The target is an Activator of Hsp90 ATPase homologue 1/2-like C-terminal domain-containing protein from the bacterium Pelagovum pacificum, and the sequence below may be one domain of it.

Target sequence: MQKGNDDRCREPCRLRIMSDLLTDTVTAERHLAATPARVFAAYSDPTERATWGAPSDGEAYIVEAEDFREGGTEIVRCGPAENPQVTVETFYHAIRQDALIVLTEVIRHDGTLLACNLTTIELSGTPDGTQIKIIAQVTSFVGASMIRNTENGHNGSLDSLAEYLDG

The binder is a nanobody, a single antibody domain of 118 residues. It is the first incumbent, the design each variant must beat. Residues in both chains are counted sequentially, not by an antibody scheme.

Starting binder: QVQLQESGGGLVQPGGSLRLSCIASGRLSSIALIGWFRQVPGKERTFVSGIELSDDVTYYVNSVKGRFTISRDRAKNTVYLQMNSLKPEDTAVYYCAALSKNSPTLYWGQGTQVTVSS

Predicted complex (target, then binder):
Amino acid sequence: MQKGNDDRCREPCRLRIMSDLLTDTVTAERHLAATPARVFAAYSDPTERATWGAPSDGEAYIVEAEDFREGGTEIVRCGPAENPQVTVETFYHAIRQDALIVLTEVIRHDGTLLACNLTTIELSGTPDGTQIKIIAQVTSFVGASMIRNTENGHNGSLDSLAEYLDG
Amino acid sequence: QVQLQESGGGLVQPGGSLRLSCIASGRLSSIALIGWFRQVPGKERTFVSGIELSDDVTYYVNSVKGRFTISRDRAKNTVYLQMNSLKPEDTAVYYCAALSKNSPTLYWGQGTQVTVSS
Repeated sequence: MQKGNDDRCREPCRLRIMSDLLTDTVTAERHLAATPARVFAAYSDPTERATWGAPSDGEAYIVEAEDFREGGTEIVRCGPAENPQVTVETFYHAIRQDALIVLTEVIRHDGTLLACNLTTIELSGTPDGTQIKIIAQVTSFVGASMIRNTENGHNGSLDSLAEYLDG
Repeated sequence: QVQLQESGGGLVQPGGSLRLSCIASGRLSSIALIGWFRQVPGKERTFVSGIELSDDVTYYVNSVKGRFTISRDRAKNTVYLQMNSLKPEDTAVYYCAALSKNSPTLYWGQGTQVTVSS
């Protein structure tokens, strides 16, 4: 059957029946009432990320094997606290203090590949804090669901970050 | 929570057909997609086909398009995979899986073996 009514809004040549993979770009933005240095520290400090990074109550967010530097890698395990089976493997490509993080992520659940993303986190100072913009270029191995899942995840993550920085 | 139970696997000759069933129970309102993955020994599970619960949009990998059809019976909370024109390359353990709406969480069934050989 036809892939959604939205195909005519984007382009007809996006014939998903011709590809095993779906790619798309998602964007999340928020103004945060904290300086760029404070926002950046919330990302660069694995203890802070473990505090605010969980997507919902009852979920674990465990930062493992962390090396926050250009060329560094990390692994995050997340999911239900009693058995967190999601892994996010990250490679950091560019880091500019208080301003920019460019990374790639490989997302698996119980060893099953779900998505590969190129993610850019940009921090811009404002008179009242920081504008944060997350741009994620998503390759989904499971239909369109990881594209919406990733967009929802980034918006939820920014909600959690805003709450954390206000506390 | 979501629980998934597959059935319908077996041994068939090339060109044969099988229909897999996946009965879903639990909190389905939090689920975006139910689908099928398959796994050969020594490899990770890979996506085969899925159906979105909100609008019944379906997805297939190219290797199965035209041969496999995914469908569901909403009254029975059951997702089916009709597999026609089976090839030896389709031999695998097939898993039903449910993908959460808001996190990359999958709920897995136990798997059912499909073997295509002469």

The site on the target mixes several surfaces. Val86, Ile107, Leu114 and Met146 offer greasy patches, Asn149 and Asn152 offer polar groups on a helix, and Arg108 and Asp110 offer opposite charges. The starting nanobody meets the greasy part with Pro104 and Leu106, the asparagines with the loop around Ser100 to Ser103, and the charges with Glu44 and Arg45.

No one has measured binding here; structures and effects alike are computed predictions.

## Serine 100 and leucine 106

Q: Ser100 in the binder's CDR3 makes a backbone hydrogen bond to target Asn149. Nearby, Leu106 makes one to His109 and packs against His109 and Leu114. What follows from two mutations together, serine 100 to arginine and leucine 106 to tyrosine?

A: Computed binding goes down a long way, and the incumbent stays. Yet Arg100 gains a salt bridge with target Glu59, and both positions keep their old contacts. The contacts don't explain the drop, and the pair can't tell us which mutation is responsible.

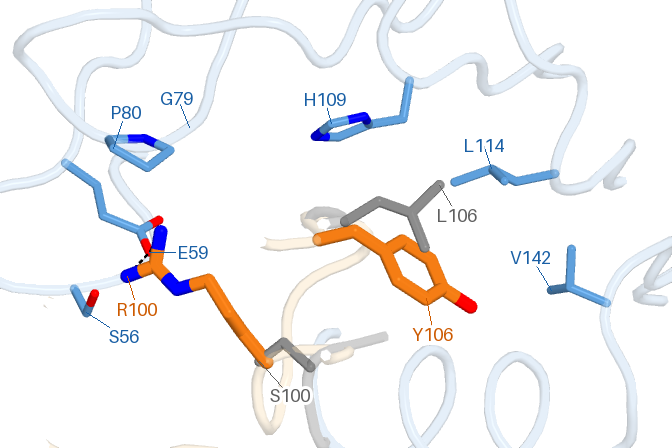
Serine 100 to arginine and leucine 106 to tyrosine, with the old side chains gray, the new ones orange, and target residues including Glu59, His109 and Leu114 blue. Here and below, any dashes link polar atoms that lie close in one sampled model; the text follows the consensus of the predictions, so the two can differ.

## Serine 100 alone

Q: Ser100 reaches Asn149 through its backbone. Does the side chain matter, then, if we mutate serine 100 to isoleucine?

A: Hardly, by this prediction: the variant ranks level with the incumbent, which is kept. The backbone bond survives. Binder Glu52 also gains side-chain hydrogen bonds to the backbone of Ala144 and Ser145, without a visible payoff. A side chain that touches nothing probably has little to say here.

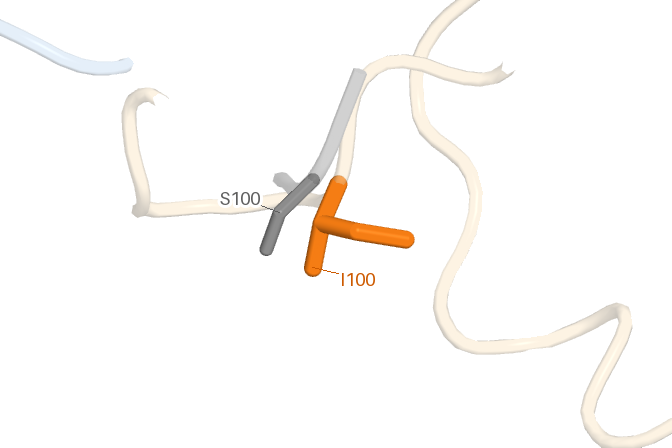
Serine 100 to isoleucine, with no target residue close enough to be drawn.

## Leucine 106, a larger ring

Q: Leu106 combines a backbone hydrogen bond to His109 with packing on His109 and Leu114. Can a ring do the same job, with leucine 106 to phenylalanine?

A: The modelled interaction gets weaker, so the incumbent holds. Phe106 still packs on both target residues, but the backbone bond to His109 is gone. The bulkier ring may be displacing the strand-side contact that leucine allows.

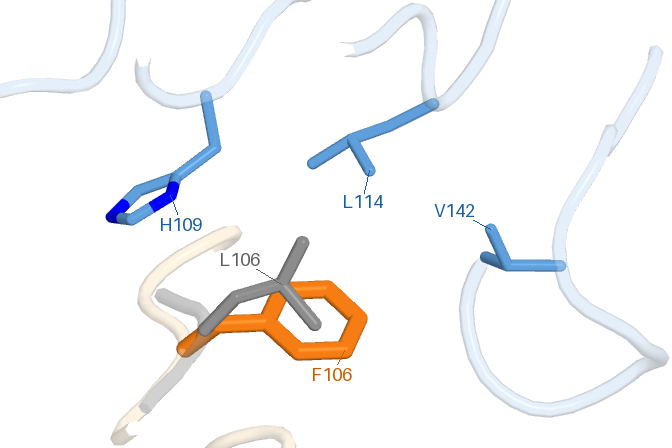
Leucine 106 to phenylalanine, beside target His109, Leu114 and Val142.

## Proline 104, another greasy side chain

Q: Pro104 packs on Val86, Ile107 and Met146 of the target. If grease is what counts, is proline 104 to isoleucine a fair swap?

A: This variant ranks lower, and the incumbent remains. Ile104 keeps Val86 and Met146 but loses Ile107. Being hydrophobic seems not to be enough; proline's compact, rigid shape may suit the spot better.

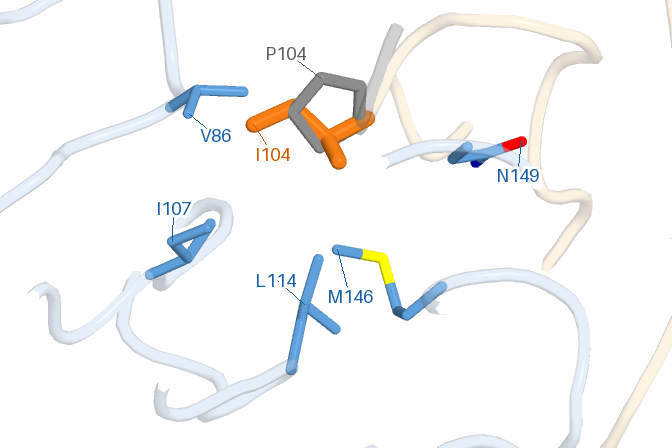
Proline 104 to isoleucine, near target Val86, Ile107 and Met146.

## Glutamate 52

Q: Glu52, in CDR2, only grazes Ala144 and Ser145. Would a large aromatic side chain make more of that place, with glutamate 52 to tyrosine?

A: The mutation is computed to be strongly unfavorable, and the incumbent stands. Oddly, local contacts increase: Tyr52 hydrogen-bonds to the backbone of Ser145 and packs on Ser145 and Arg148, while binder Asp55 forms a salt bridge with Arg148. Elsewhere, binder Arg45 loses its salt bridge with target Asp110. Losing that charge pair may cost more than the new contacts return.

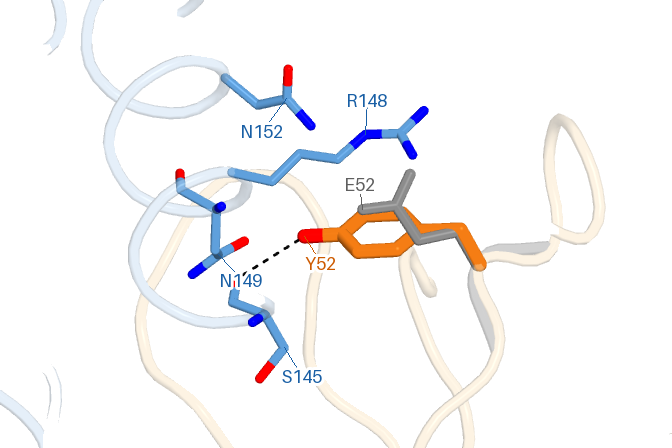
Glutamate 52 to tyrosine, the old binder laid onto the new pose, with target Ser145 and Arg148 among the residues drawn.

## Serine 103

Q: Ser103 makes a backbone hydrogen bond to Asn149. What can a bigger, polar ring add, with serine 103 to histidine?

A: Predicted affinity barely moves, so the incumbent is unchanged. His103 keeps the backbone bond and packs on target Pro55, but binder Asn62 no longer packs on Ser19. One small gain and one small loss may roughly cancel.

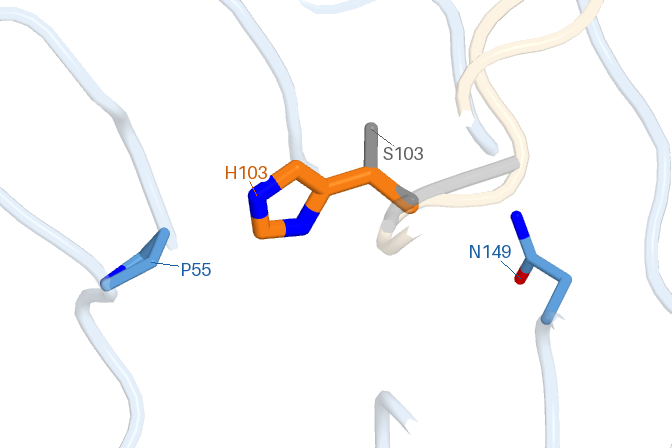
Serine 103 to histidine, beside target Pro55 and Asn149.

## Tyrosine 59

Q: Tyr59 in CDR2 packs on Leu22, Gly143 and Ala144. What happens when that ring gives way to a long positive charge, tyrosine 59 to arginine?

A: Computed binding is about the same, and the incumbent carries on. Arg59 has only glancing contact with Asp20, Leu21, Leu22 and Gly143. Meanwhile Glu52 gains hydrogen bonds to the backbone of Ala144 and Ser145 and packs on Ser145. Those gains may make up for the lost ring packing.

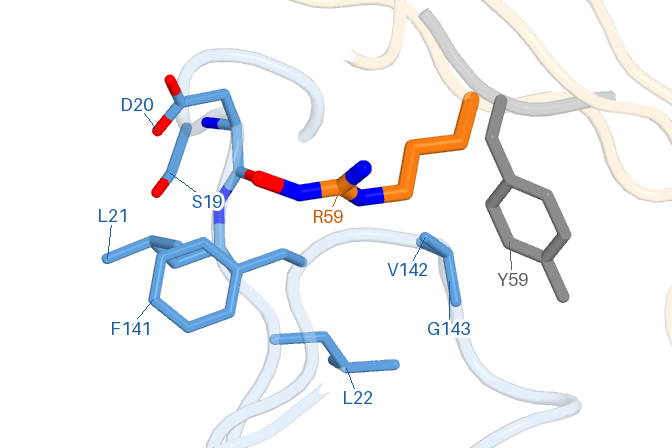
Tyrosine 59 to arginine, near target Asp20, Leu22 and Gly143.

## Serine 103 and proline 104

Q: Ser103 holds Asn149 through its backbone, and Pro104 packs on Val86, Ile107 and Met146. Can two branched side chains stand in, with serine 103 to threonine and proline 104 to valine?

A: The pair is computed to be unfavorable, and the incumbent stays. Both new residues keep every listed contact of the old ones. What disappears is the hydrogen bond from binder Trp108 to His109, which may contribute to the fall. The two mutations can't be separated.

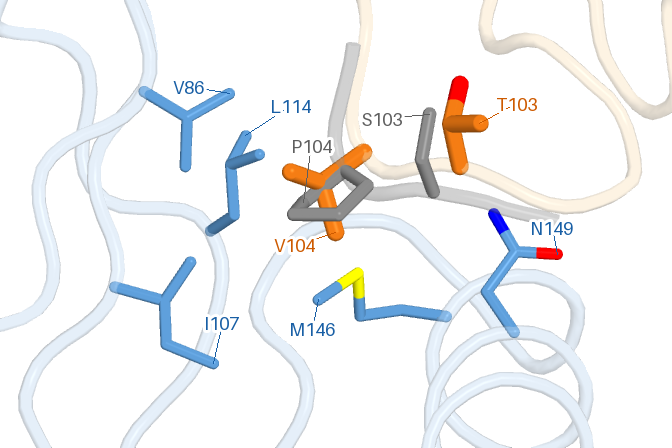
Serine 103 to threonine and proline 104 to valine, near target Val86, Ile107, Met146 and Asn149.

## Asparagine 102

Q: Asn102 hydrogen-bonds to target Asn152. Does the same amide group work on a longer arm, with asparagine 102 to glutamine?

A: It ranks about even, so the incumbent is retained. Gln102 packs on Asn152 but no longer hydrogen-bonds to it. The extra length may trade one modest contact for another.

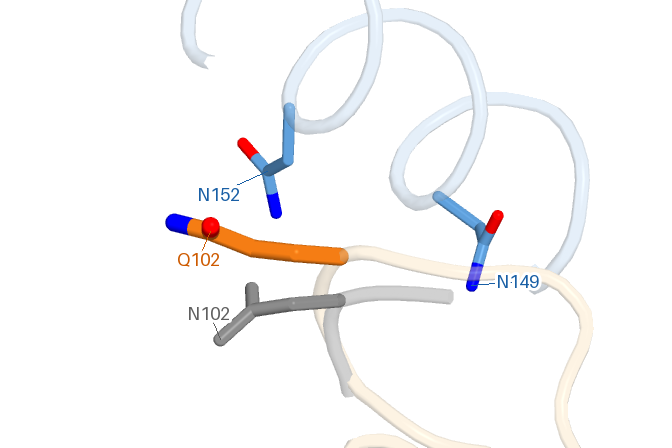
Asparagine 102 to glutamine, beside target Asn149 and Asn152.

## Aspartate 55 and serine 100

Q: Asp55 has no steady contact with the target, and Ser100 has its backbone bond to Asn149. What if one negative charge goes and another arrives, with aspartate 55 to alanine and serine 100 to aspartate?

A: Predicted affinity rises, and this variant becomes the incumbent. The contacts look unchanged: Ala55 touches nothing steadily, and Asp100 keeps the backbone bond to Asn149. They don't explain the gain, and neither mutation can claim it alone.

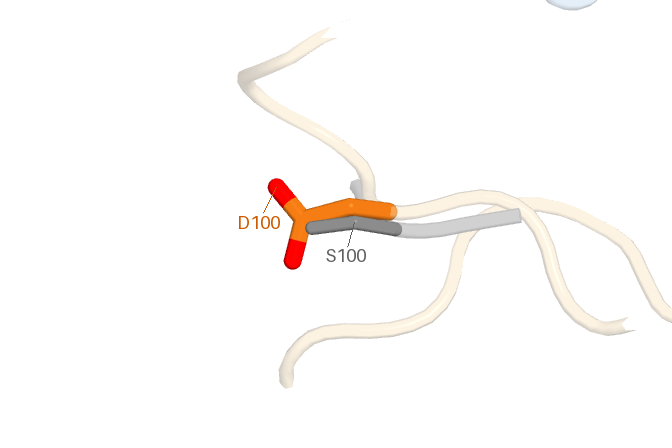
Serine 100 to aspartate, with no target residue close enough to be drawn.

## Threonine 105

Q: Thr105, between Pro104 and Leu106, only brushes Val86 and His109. Does it help to exchange its hydroxyl for a methyl, threonine 105 to valine?

A: The modelled interaction gets stronger, giving a new incumbent. Val105 now packs on target Pro80, and binder Trp108 gains packing on Thr112. A fully hydrophobic side chain probably suits a proline neighbor better than a polar one.

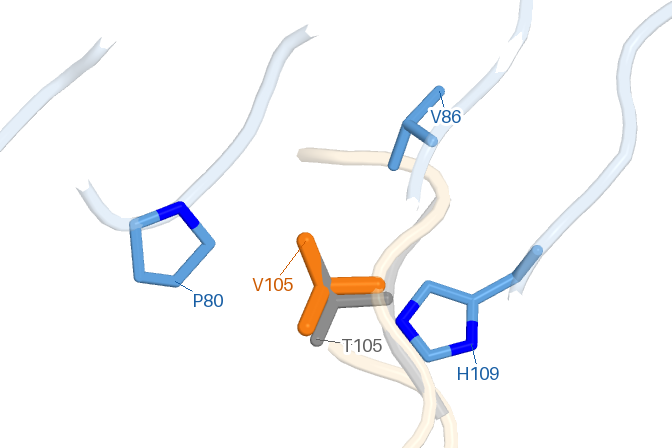
Threonine 105 to valine, near target Pro80, Val86 and His109.

## Alanine 32

Q: Ala32 in CDR1 has no steady contact with the target. Can losing a single methyl group matter, with alanine 32 to glycine?

A: It is computed to be favorable, and the variant takes over as incumbent. Gly32 touches nothing either, and binder Leu99 even stops packing on Ser145. The contacts give no reason for the improvement.

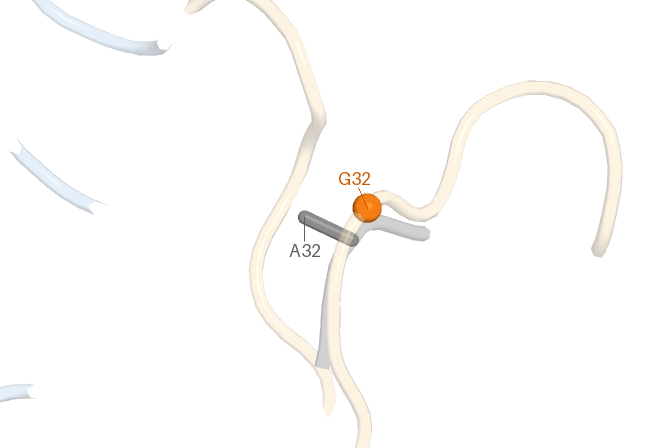
Alanine 32 to glycine, with no target residue close enough to be drawn.

## Proline 104, a charge

Q: In the current incumbent, Pro104 packs on Val86 and Ile107. How does this greasy spot receive a long charged side chain, proline 104 to arginine?

A: Computed binding falls sharply, and the incumbent is kept. The model no longer places the binder with confidence, so there are no new contacts to read. A positive charge facing valine and isoleucine is likely a poor match.

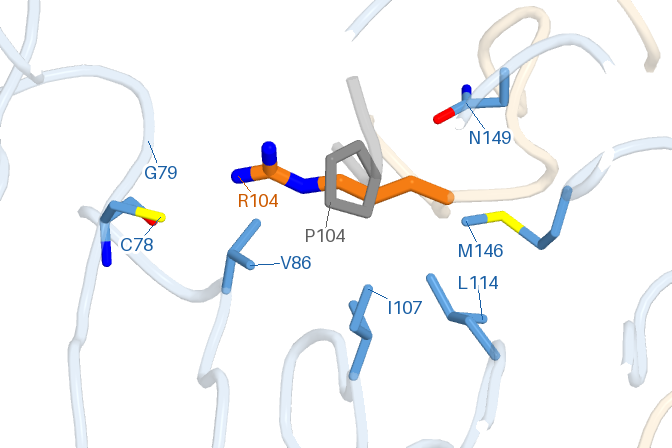
Proline 104 to arginine, the variant laid onto the earlier design's pose, near target Val86 and Ile107.

## Tyrosine 59 and leucine 106

Q: Tyr59 packs on Gly143 and Ala144; Leu106 has its backbone bond to His109 and its packing on His109 and Leu114. What remains after tyrosine 59 to serine and leucine 106 to proline?

A: The variant ranks far lower, leaving the incumbent in place. No reliable placement comes out of the model, so new contacts can't be described. Serine is too small to replace a ring's packing, and proline restricts the backbone, so either could contribute.

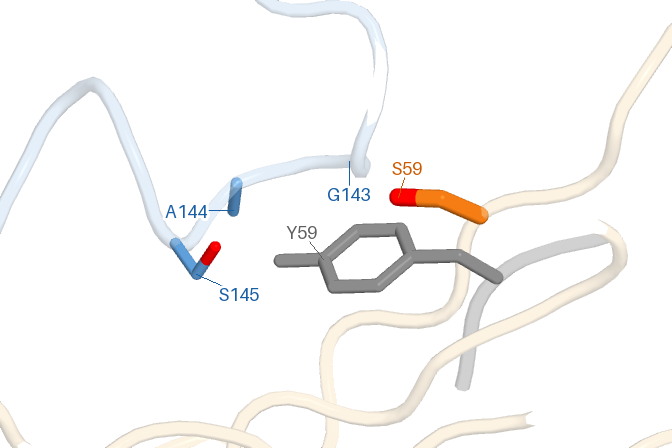
Tyrosine 59 to serine, beside target Gly143, Ala144 and Ser145.

## Aspartate 100 and valine 105

Q: Asp100 keeps the backbone bond to Asn149, and Val105 packs on Pro80. What if both return to their starting residues, aspartate 100 to serine and valine 105 to threonine?

A: Predicted affinity falls, and the incumbent stays. Ser100 retains the backbone bond, but Thr105 only skims Val86 and His109. Binder Leu33 gains packing on Ser145, while Asn102 loses its hydrogen bond to Asn152. Losing valine's packing on Pro80 may be part of the cost, though the pair doesn't isolate it.

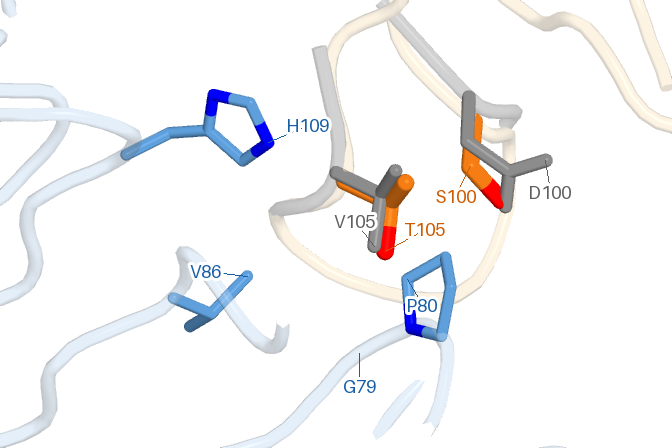
Aspartate 100 to serine and valine 105 to threonine, near target Pro80, Val86 and His109.

## Proline 104, isoleucine once more

Q: The surroundings have changed since isoleucine was first tried here. With Pro104 packing on Val86 and Ile107, does proline 104 to isoleucine fare differently now?

A: It is computed to be very unfavorable, a larger drop than before, and the incumbent holds. This time the model settles on no dependable pose. Isoleucine is greasy too, so shape again seems to matter, but why the penalty grows is unclear.

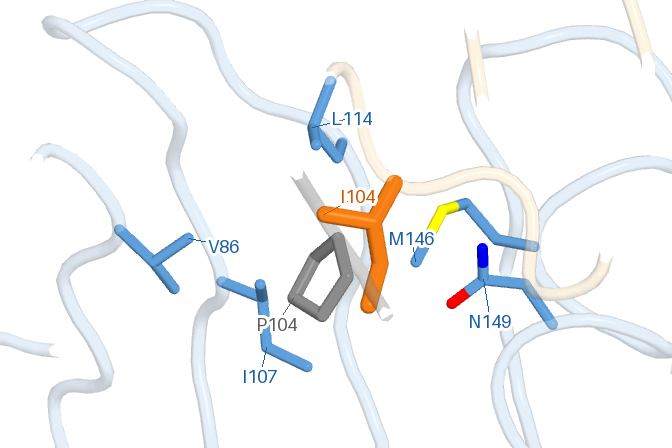
Proline 104 to isoleucine, the variant laid onto the earlier design's pose, near target Val86, Ile107 and Met146.

## Asparagine 102 and leucine 106

Q: Asn102 hydrogen-bonds to and packs on Asn152, while Leu106 bonds through its backbone to His109 and packs on His109 and Leu114. What do asparagine 102 to serine and leucine 106 to tyrosine do together?

A: The modelled interaction gets much weaker, and the incumbent is not replaced. The binder's placement is again uncertain. Serine's shorter side chain may fail to reach Asn152, and tyrosine's bulk may suit Leu106's place badly; the pair can't divide the blame.

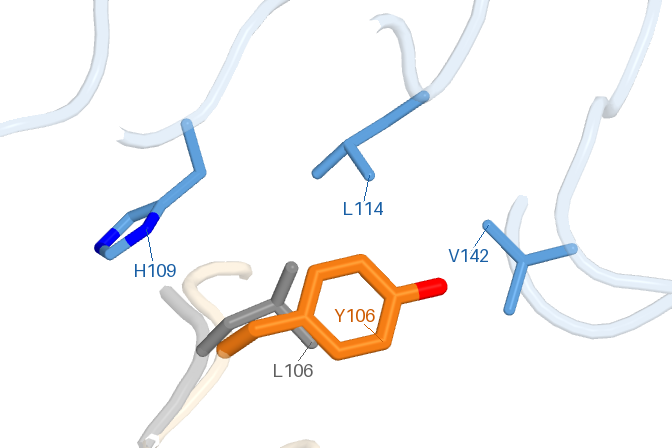
Leucine 106 to tyrosine, the variant laid onto the earlier design's pose, near target His109 and Leu114.

## What this target asks of a binder

The last incumbent is the best design overall. It carries alanine 32 to glycine, aspartate 55 to alanine, serine 100 to aspartate and threonine 105 to valine, and it ranks far higher than the start in predicted binding.

Final binder: QVQLQESGGGLVQPGGSLRLSCIASGRLSSIGLIGWFRQVPGKERTFVSGIELSADVTYYVNSVKGRFTISRDRAKNTVYLQMNSLKPEDTAVYYCAALDKNSPVLYWGQGTQVTVSS

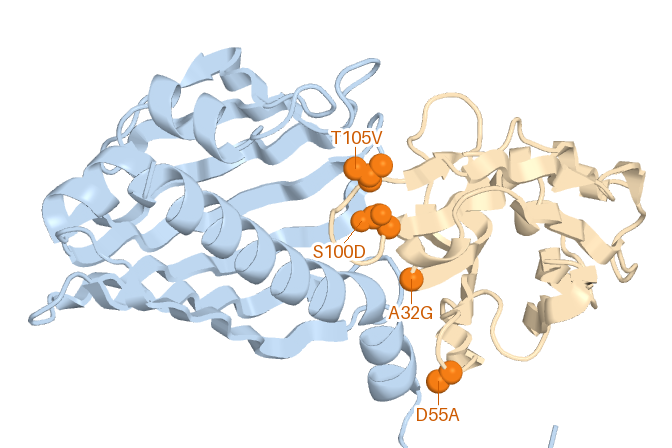
The whole final complex, target pale blue and binder pale orange, with the side chains that differ from the start as orange spheres.

The predictions favor a compact, greasy CDR3 tip. Position 104 wants proline against Val86 and Ile107: isoleucine loses twice, arginine loses badly, and valine loses in a pair. Position 106 wants leucine against His109 and Leu114. Phenylalanine alone does worse, while tyrosine and proline fail only in company, so their share is less certain. Position 105 favors valine, which packs on Pro80.

Around Asn149 and Asn152, the loop leans on backbone hydrogen bonds, and side chains have more freedom. Histidine at 103 and glutamine at 102 change little. At 100, isoleucine is neutral in the starting design; aspartate belongs to the best design, but its own effect is never isolated.

In CDR2, keep glutamate at 52 and avoid tyrosine there. Position 59 tolerates arginine in the starting design, so its ring looks useful rather than essential. Glycine at 32 is favored for reasons the contacts don't show.

Glu44 and Arg45 pair with target Arg108 and Asp110. Neither is mutated here, so keeping those charges is a sensible inference, not a tested lesson. Above all, avoid charge or added bulk where Pro104 and Leu106 sit, and don't count contacts alone: tyrosine 52 gains several and is still predicted to bind far worse.